Researcher: What surface does this binder cover?

Modeller: A patch of a DinB family protein from Streptomyces, where helices bearing aromatic and charged side chains are flanked by loops. The 71-residue minibinder meets it mainly with its second and third helices. All structures here are computed, and each change in binding is a prediction about the interface, not a measurement.

Researcher: The target sequence is: MNESTQAGTPSATVTGMVDHVLALAATWTRWNGEPVHADGRVHTPHKAIRRVTDHLIDHLAEMEARLAGERPQPDHWHASTITTGADLAPFTPQDLDEARSRLTRLARVWAVRLDALTAEQLDDSPGEGWSFRELARHVQESVYYADAVGDLS

The starting binder is: SGLDRVKRQLQALLASGKLDGFERRRAEMLIEKVDANTGSSPERQAAVVRFTERWIAEAREYIKLRAAELQ

The two are predicted to dock like this:
């Protein structure tokens, strides 16, 4: 049996992604400063953390707005796709500490909210948008940015 | 139909080789959403088409941004 079948819940999907990202990030203090080029994209440790964090924040805001009965604002991704000077900086132990703190707390909030939802709430799919189950899957797929930098052990 | 059209556009984007790995997953999810709604009301189908068209436009803009960044 594939070990990943135990992580089928939406909350486990999000927390599992964050655990994986932080395990990789622990190796990024060894990064040699040269960005990884893949898929026509530039990848760095800071950019990976920023992209994963942005997905967690933006889709949490989307989910909470919908649960509050409000219409979420349109999604904008243009600025987050561009590599910044800050993305090119070395990845220090302080950066790792900050990433651990922020991502762990975000994952906890996601998990608490997702575990409180019924299956009906999780699977309610709007025509112009994603169900909350689909949002958790989408957020998990942002692991791509961390995987692009990879394990630098 | 509108759903058929946007599905073909998503398939063309996937076949183009211009999407990164994250975008490919999103395009695949959108195809699943389109397929799930082929029997839906006209109003819901139109909503899915609008959502998908918005994403396609954004994906094409991301492709342009990458091309400019590599210069």
């Amino acid at each position: 049996m594939n070990e990943s079948t135990q992580a089928g819940t939406p909350s486990a999907t999000v927390t599992g992604m964050v655990d994986h990202v932080l395990a990789l990030a622990a190796t990024w203090t060894r990064w040699n400063g040269e960005p990884v080029h893949a898929d026509g994209r530039v990848h760095t440790p800071h950019k990976a953390i920023r992209r994963v964090t942005d997905h967690l924040i933006d889709h949490l805001a989307e989910m909470e707005a919908r649960l509050a009965g409000e219409r979420p604002q349109p999604d904008h991704w243009h600025a987050s796709t561009i590599t910044t000077g800050a993305d090119l900086a070395p990845f220090t132990p302080q950066d790792l500490d900050e990433a651990r703190s922020r991502l762990t707390r975000l994952a906890r909030v996601w998990a608490v909210r997702l575990d409180a939802l019924t299956a009906e709430q999780l699977d309610d799919s709007p025509g112009e948008g994603w169900s909350f189950r689909e949002l958790a899957r989408h957020v998990q797929e942002s692991v791509y940015y961390a995987d692009a930098v990879g394990d630098l052990s | 139909s509108g759903l058929d059209r946007v599905k073909r556009q998503l398939q063309a984007l996937l076949a183009s080789g211009k999407l990164d790995g994250f975008e490919r997953r999103r395009a695949e999810m959108l195809i699943e959403k389109v397929d799930a709604n082929t029997g839906s009301s006209p109003e819901r189908q139109a909503a899915v088409v609008r959502f998908t068209e918005r994403w396609i436009a954004e994906a094409r803009e991301y492709i342009k941004l990458r091309a400019a960044e590599l210069q």

Binder K33 hydrogen-bonds to target S125, P126 and G129 and lies against W130, while binder R44 bonds to the S125 backbone. Which direction does binding move with K33S/R44H?

Modeller: Downward, in the prediction. S33 has no lasting contact, though H44 still bonds to target S125 and touches G127. A looser hold on this loop may be responsible, but the substitutions cannot be judged separately.

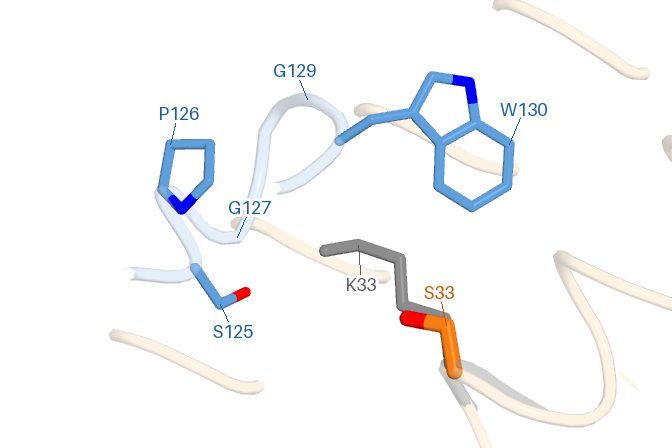
K33S beside target S125, P126, G129 and W130, with the old side chain gray, the new one orange and target residues blue. Dashes in these pictures mark polar contacts in a single prediction; the text follows the consensus of the predictions, so the two can differ.

Researcher: Binder F51, in helix 3, rests on target E128, G129 and W130. Is binding preserved with F51D?

Modeller: No, predicted binding is greatly reduced. D51 touches target E128 and bonds to the G129 backbone but loses W130, as does binder R26. Removing an aromatic ring and placing a negative charge beside a glutamate probably both hurt.

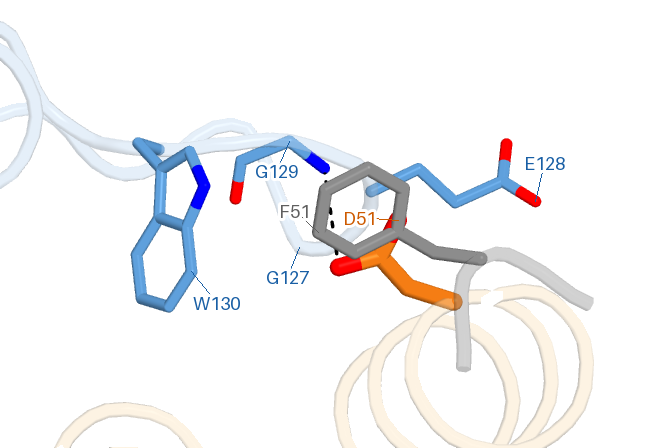
F51D with target E128, G129 and W130.

Researcher: Binder R25 forms a salt bridge with target E141, close to the like-charged R137, and binder R54 pairs with target E128. Is R25A/R54E tolerated without loss of affinity?

Modeller: Yes, predicted affinity is about unchanged. A25 still touches target E141, while E54 makes no steady contact. Neither salt bridge seems essential, although a new one from binder R26 to target D75 may compensate. The candidate is not carried forward.

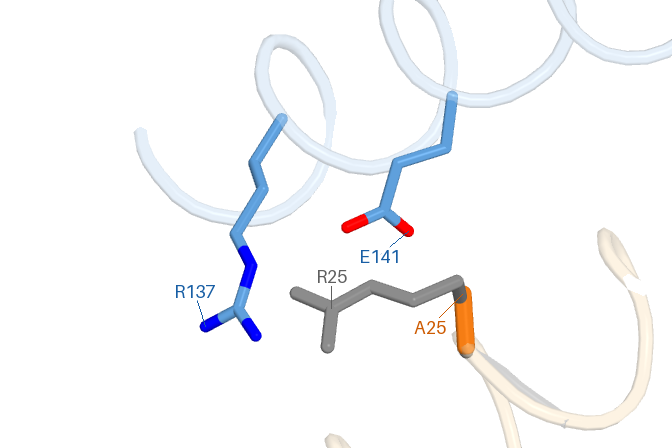
R25A with target R137 and E141.

Researcher: Any binding penalty from R25W, replacing that same helix 2 arginine beside target E141?

Modeller: Yes, a penalty is predicted. W25 lies against target R137, H138 and E141, but the salt bridge goes, along with binder G21's backbone bond to target D39. Since alanine is tolerated, the ring's bulk is the likelier problem.

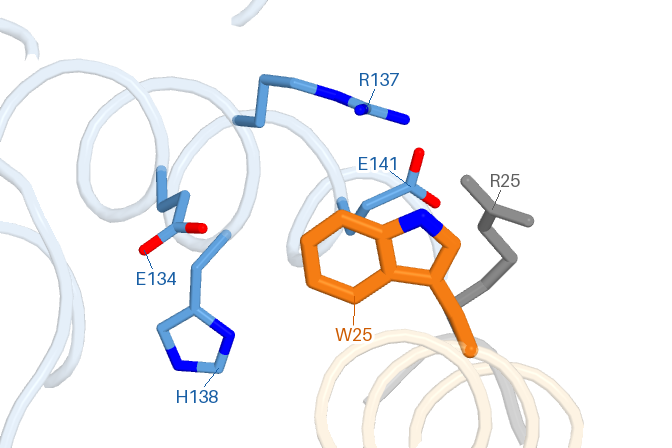
R25W with target R137, H138 and E141.

Researcher: Binder R44, in helix 3, bonds to the backbone of target S125. Is the R44K candidate predicted to bind more strongly?

Modeller: No, it appears comparable. K44 keeps that bond and touches target G127, so one long, positive side chain seems able to replace another. The start remains the best design so far.

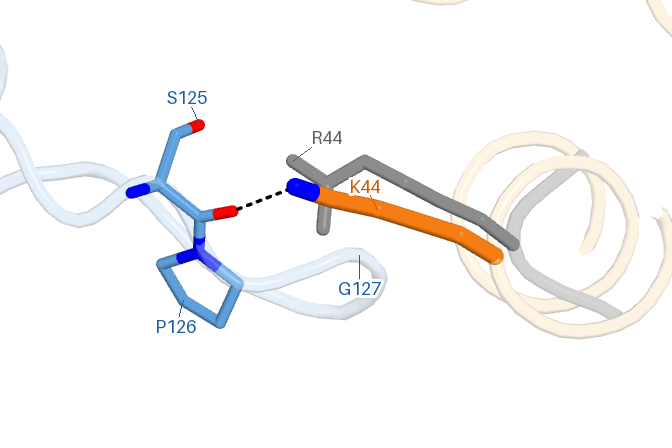
R44K with target S125, P126 and G127.

Researcher: Binder E69, near the end of helix 3, hydrogen-bonds to target T83. Should I expect E69I to leave binding intact, or change it?

Modeller: Expect a change for the worse. I69 only grazes target I82, which probably fails to repay the lost hydrogen bond.

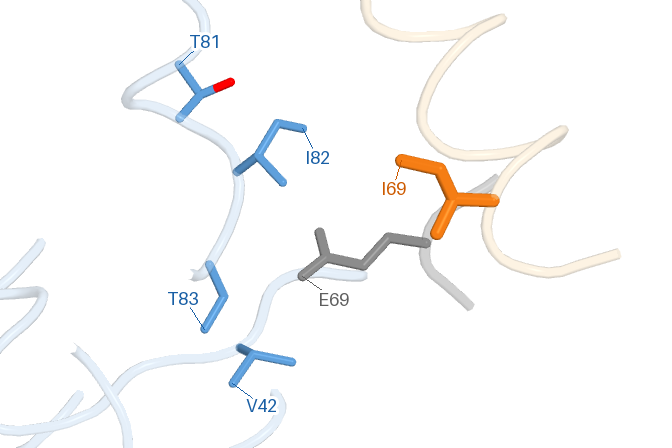
E69I with target I82 and T83.

Researcher: Binder R26, in helix 2, lies against target W130 and H138 and bonds to the latter. Which way does binding move with R26T?

Modeller: Upward, the prediction says. T26 stays against target H138, binder M29 now reaches that histidine too, and binder K33 pairs with target E134. A smaller residue may let its neighbours settle closer. This becomes the best design so far.

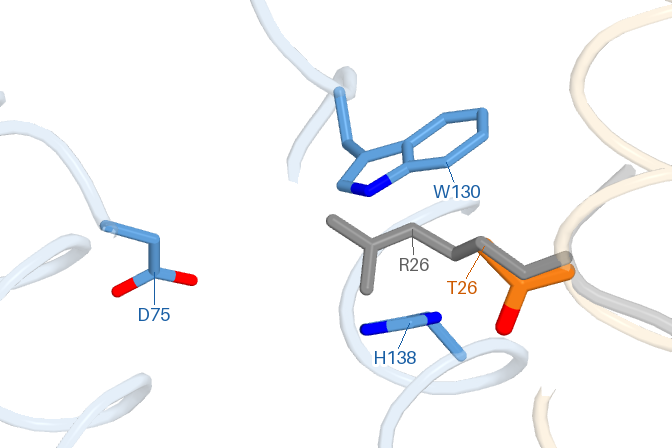
R26T with target D75, W130 and H138.

Researcher: In that design, binder L65 on helix 3 touches target W77. Is binding preserved with L65D?

Modeller: Yes, essentially preserved in the prediction. D65 touches target I82 instead, suggesting that this position need not be hydrophobic. Leucine stays.

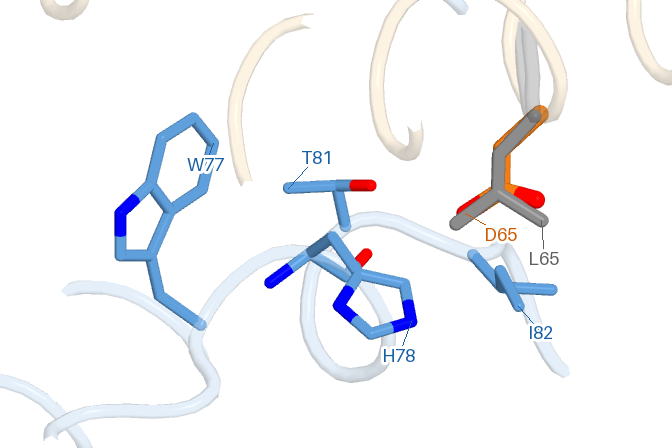
L65D with target W77 and I82.

Researcher: Binder R25 still pairs with target E141, and binder Y62, in helix 3, rests on target W77 and T81. Is R25G/Y62S tolerated without loss of affinity?

Modeller: Yes, and predicted affinity even improves. G25 hardly reaches target E141, while S62 hydrogen-bonds to target R41. Shedding bulk may ease the fit, though neither substitution can be credited alone. Both join R26T in the best design so far.

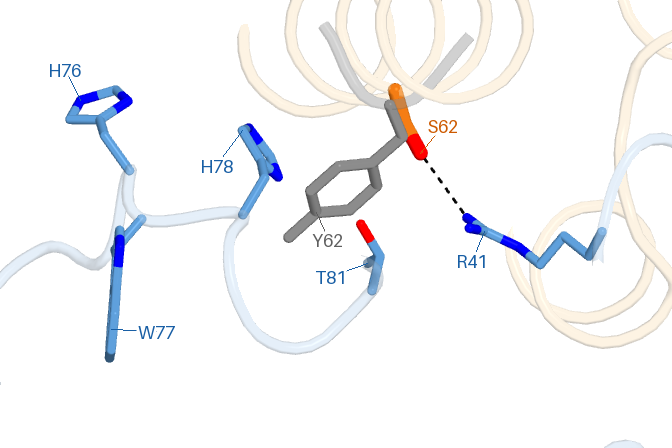
Y62S with target R41, W77 and T81.

Researcher: Binder M29, in helix 2, nestles among target W130, E134, R137 and H138. Any penalty from M29Y?

Modeller: Yes, modelled binding weakens. Y29 gains a hydrogen bond to target E134, but both it and binder T26 lose target H138. A rigid ring probably fits this space less well than flexible methionine.

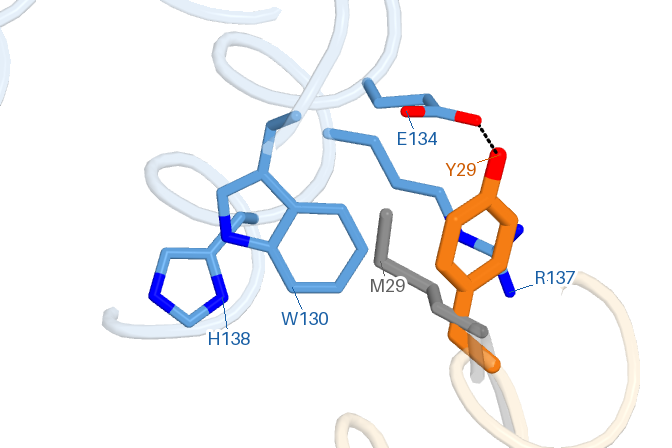
M29Y with target W130, E134, R137 and H138.

Researcher: Binder loop residue D20 touches target D39 and Y144 and forms a salt bridge with R41. Binder R44 bonds to target S125 and touches G127. Is D20M/R44Q predicted to bind more strongly?

Modeller: No, it appears to bind more weakly. M20 keeps the same neighbours without the salt bridge, and Q44 merely skims the target loop from S125 to G127. Either loss could explain the decline.

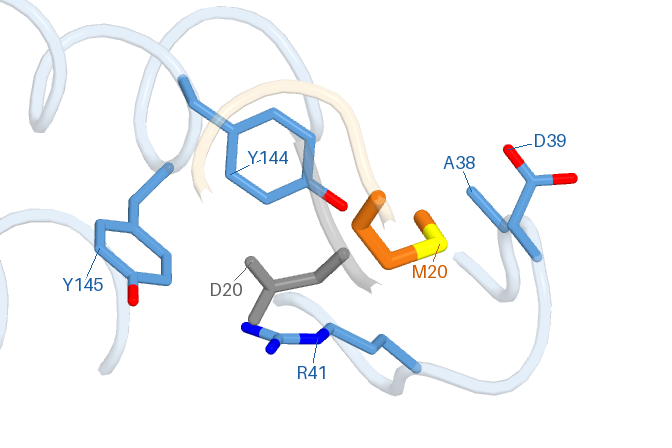
D20M with target D39, R41 and Y144.

Researcher: Binder L30, in helix 2, leans on target W130, and binder R44 holds target S125 and G127. Should I expect L30V/R44Y to leave binding intact?

Modeller: No, expect it to worsen. V30 still meets target W130, and Y44 retains G127 and the bond to the S125 backbone, losing the one to its side chain. With so much retained, the contacts offer no clear explanation.

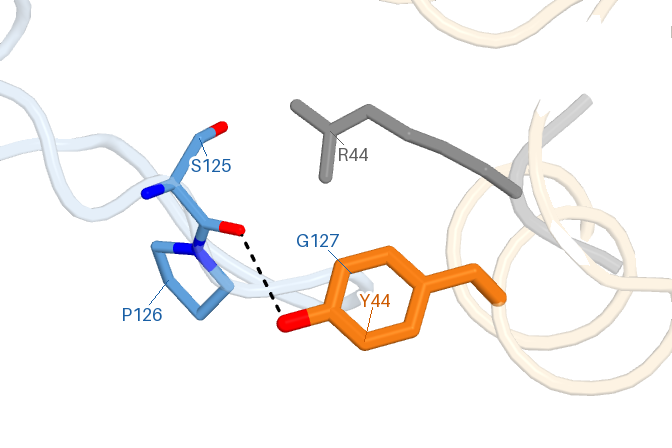
R44Y with target S125, P126 and G127.

Researcher: On helix 3, binder V48 touches target G127 and binder L70 touches target G40. Which direction does binding move with V48F/L70H?

Modeller: Nowhere; the prediction stays about flat. F48 makes a backbone-to-backbone hydrogen bond with target G127, while H70 has no stable partner. Binder K33 trades its bonds to the target loop's backbone for a salt bridge with E134. Gains and losses may cancel, and neither substitution is kept.

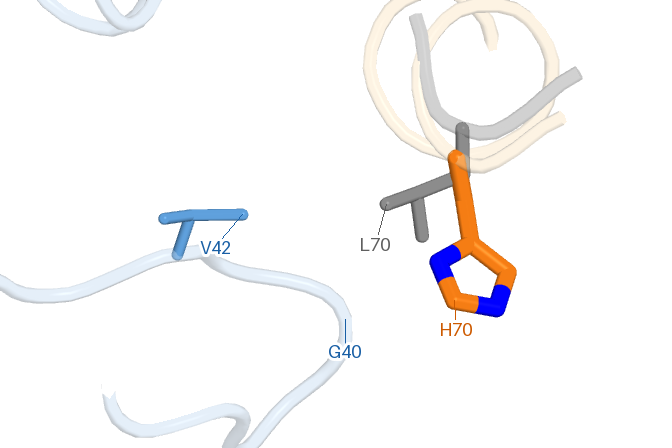
L70H with target G40 and V42.

Researcher: Binder loop residue L19 just brushes target D39, while binder M29 sits against target W130, E134, R137 and H138. Is binding preserved with L19H/M29D?

Modeller: No, predicted binding is reduced. H19 remains marginal. D29 keeps target W130 and pairs with R137, but gives up its other packing and approaches the negative E141. That makes M29D the likelier cause, though it is not isolated.

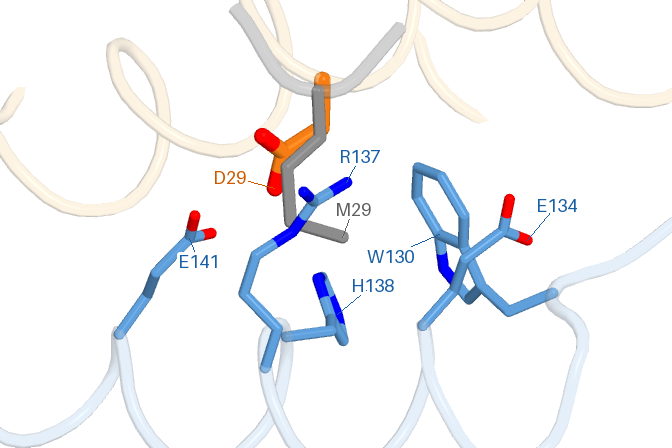
M29D with target W130, R137 and E141.

Researcher: Binder L19 has that faint contact with target D39, and binder F51 covers target E128, G129 and W130. Is L19N/F51S tolerated?

Modeller: No, much of the predicted affinity is lost. N19 is as peripheral as leucine, but S51 retains only target E128, and binder K33 and V48 lose contacts with the same loop. As with F51D, the missing ring is the probable cause, here without any added charge.

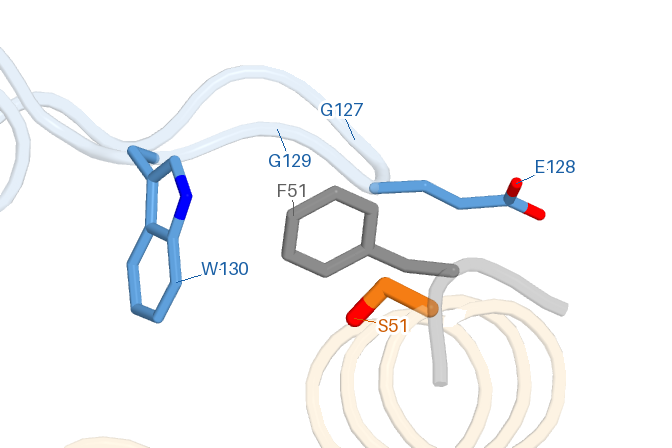
F51S with target E128, G129 and W130.

Researcher: Any penalty from F51P/E58K, which replaces that ring over target W130 and also binder E58, which touches target H78?

Modeller: Yes, a large predicted penalty. P51 touches only target E128, and K58 finds no lasting contact. Proline may disturb helix 3 and the charge reversal may contribute, but the result matches the other candidates lacking F51.

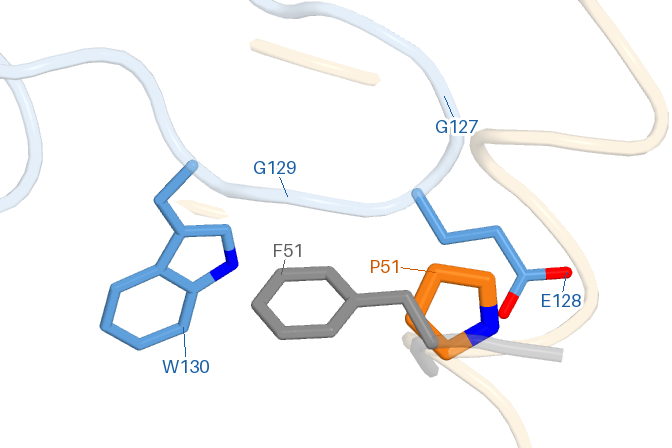
F51P with target E128, G129 and W130.

Researcher: Binder R66, in helix 3, lies against target G40 and R41, bringing positive charges together. Is R66S predicted to bind more strongly?

Modeller: Yes, it appears to. S66 hydrogen-bonds to target R41 and T81. Elsewhere, binder K18 bonds through its backbone to target R41, binder D20 bonds to target Y145, and binder W55 meets target W77. Exchanging repulsion for hydrogen bonds probably helps, and R66S enters the best design so far.

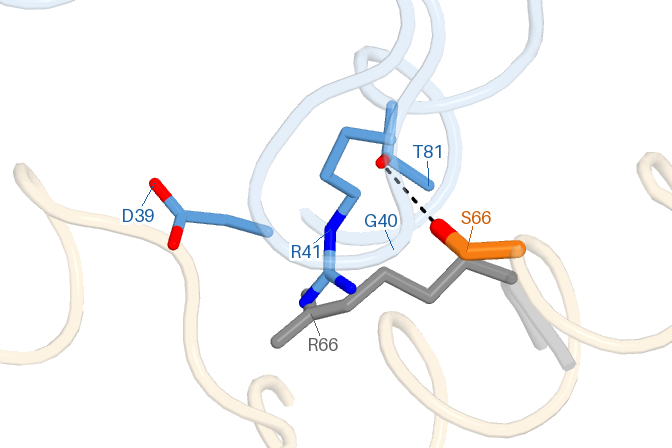
R66S with target G40, R41 and T81.

Researcher: Binder K33 bonds to target S125, P126 and G129 and rests on W130, while binder R50 pairs with target E128. Should I expect K33L/R50Q to leave binding intact, or change it?

Modeller: Expect it to stay intact. L33 keeps only target W130, and Q50 scarcely reaches E128. Packing may matter more than hydrogen bonding at position 33, which would fit the decline with K33S/R44H. This candidate is not adopted.

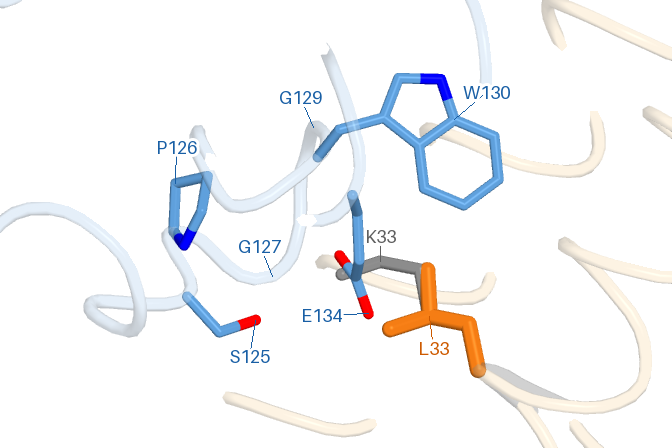
K33L with target S125, P126, G129 and W130.

Researcher: Binder F22, in helix 2, is surrounded by target H55, H138, E141, S142, Y144 and Y145. Binder A59, in helix 3, touches target W77. Which way does binding move with F22Y/A59I?

Modeller: It stays about level in the prediction. Y22 keeps the pocket and adds hydrogen bonds to target H55 and H138, but binder I59, E23 and S62 all lose their hold on target W77. These effects may offset each other, and the pair is not kept.

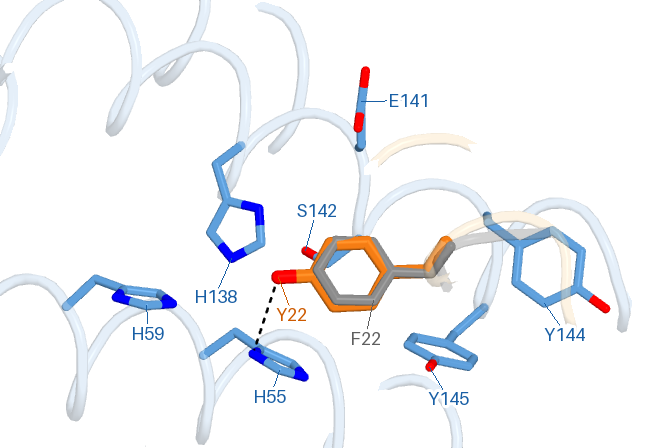
F22Y with target H55, H138, Y144 and Y145.

Researcher: Which design comes out best overall?

Modeller: The one carrying R25G/R26T/Y62S/R66S. It is predicted to bind far better than the start, with a confidently modelled interface.

Its sequence is: SGLDRVKRQLQALLASGKLDGFERGTAEMLIEKVDANTGSSPERQAAVVRFTERWIAEARESIKLSAAELQ

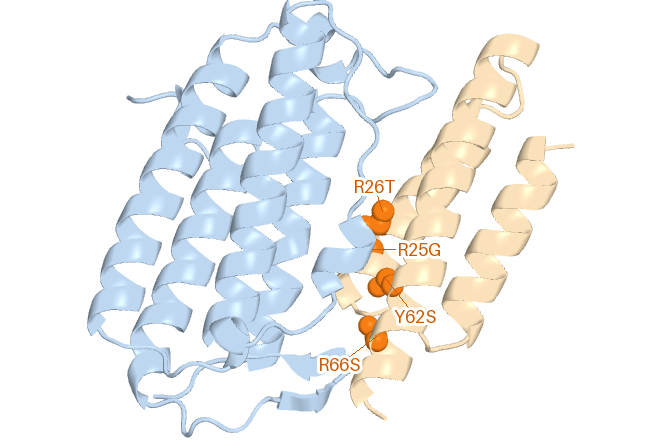
The whole final complex, with the target pale blue, the binder pale orange and side chains that differ from the start as orange spheres.

Researcher: What does this target want from a binder?

Modeller: The predictions favor hydrophobic cover for target W130 and its loop, most clearly from the aromatic binder F51, with flexible M29 alongside L30 and a lysine or leucine at 33. Binder F22 fills the pocket by target H138 and Y144, though only aromatic residues are compared there.

Around that core they favor polar partners: binder E69 for target T83 and, less certainly, binder D20 for target R41 and arginine or lysine at binder position 44 for target S125. Small hydroxyl-bearing residues suit binder positions 26 and 66, and glycine at 25 with serine at 62 is favored as a pair. The salt bridges from binder R25, R50 and R54 appear dispensable.

The predictions argue against bulky rings at binder positions 25 and 29, probably against an acid at 29 or a positive charge crowding target R41, and most strongly against giving up the ring of binder F51.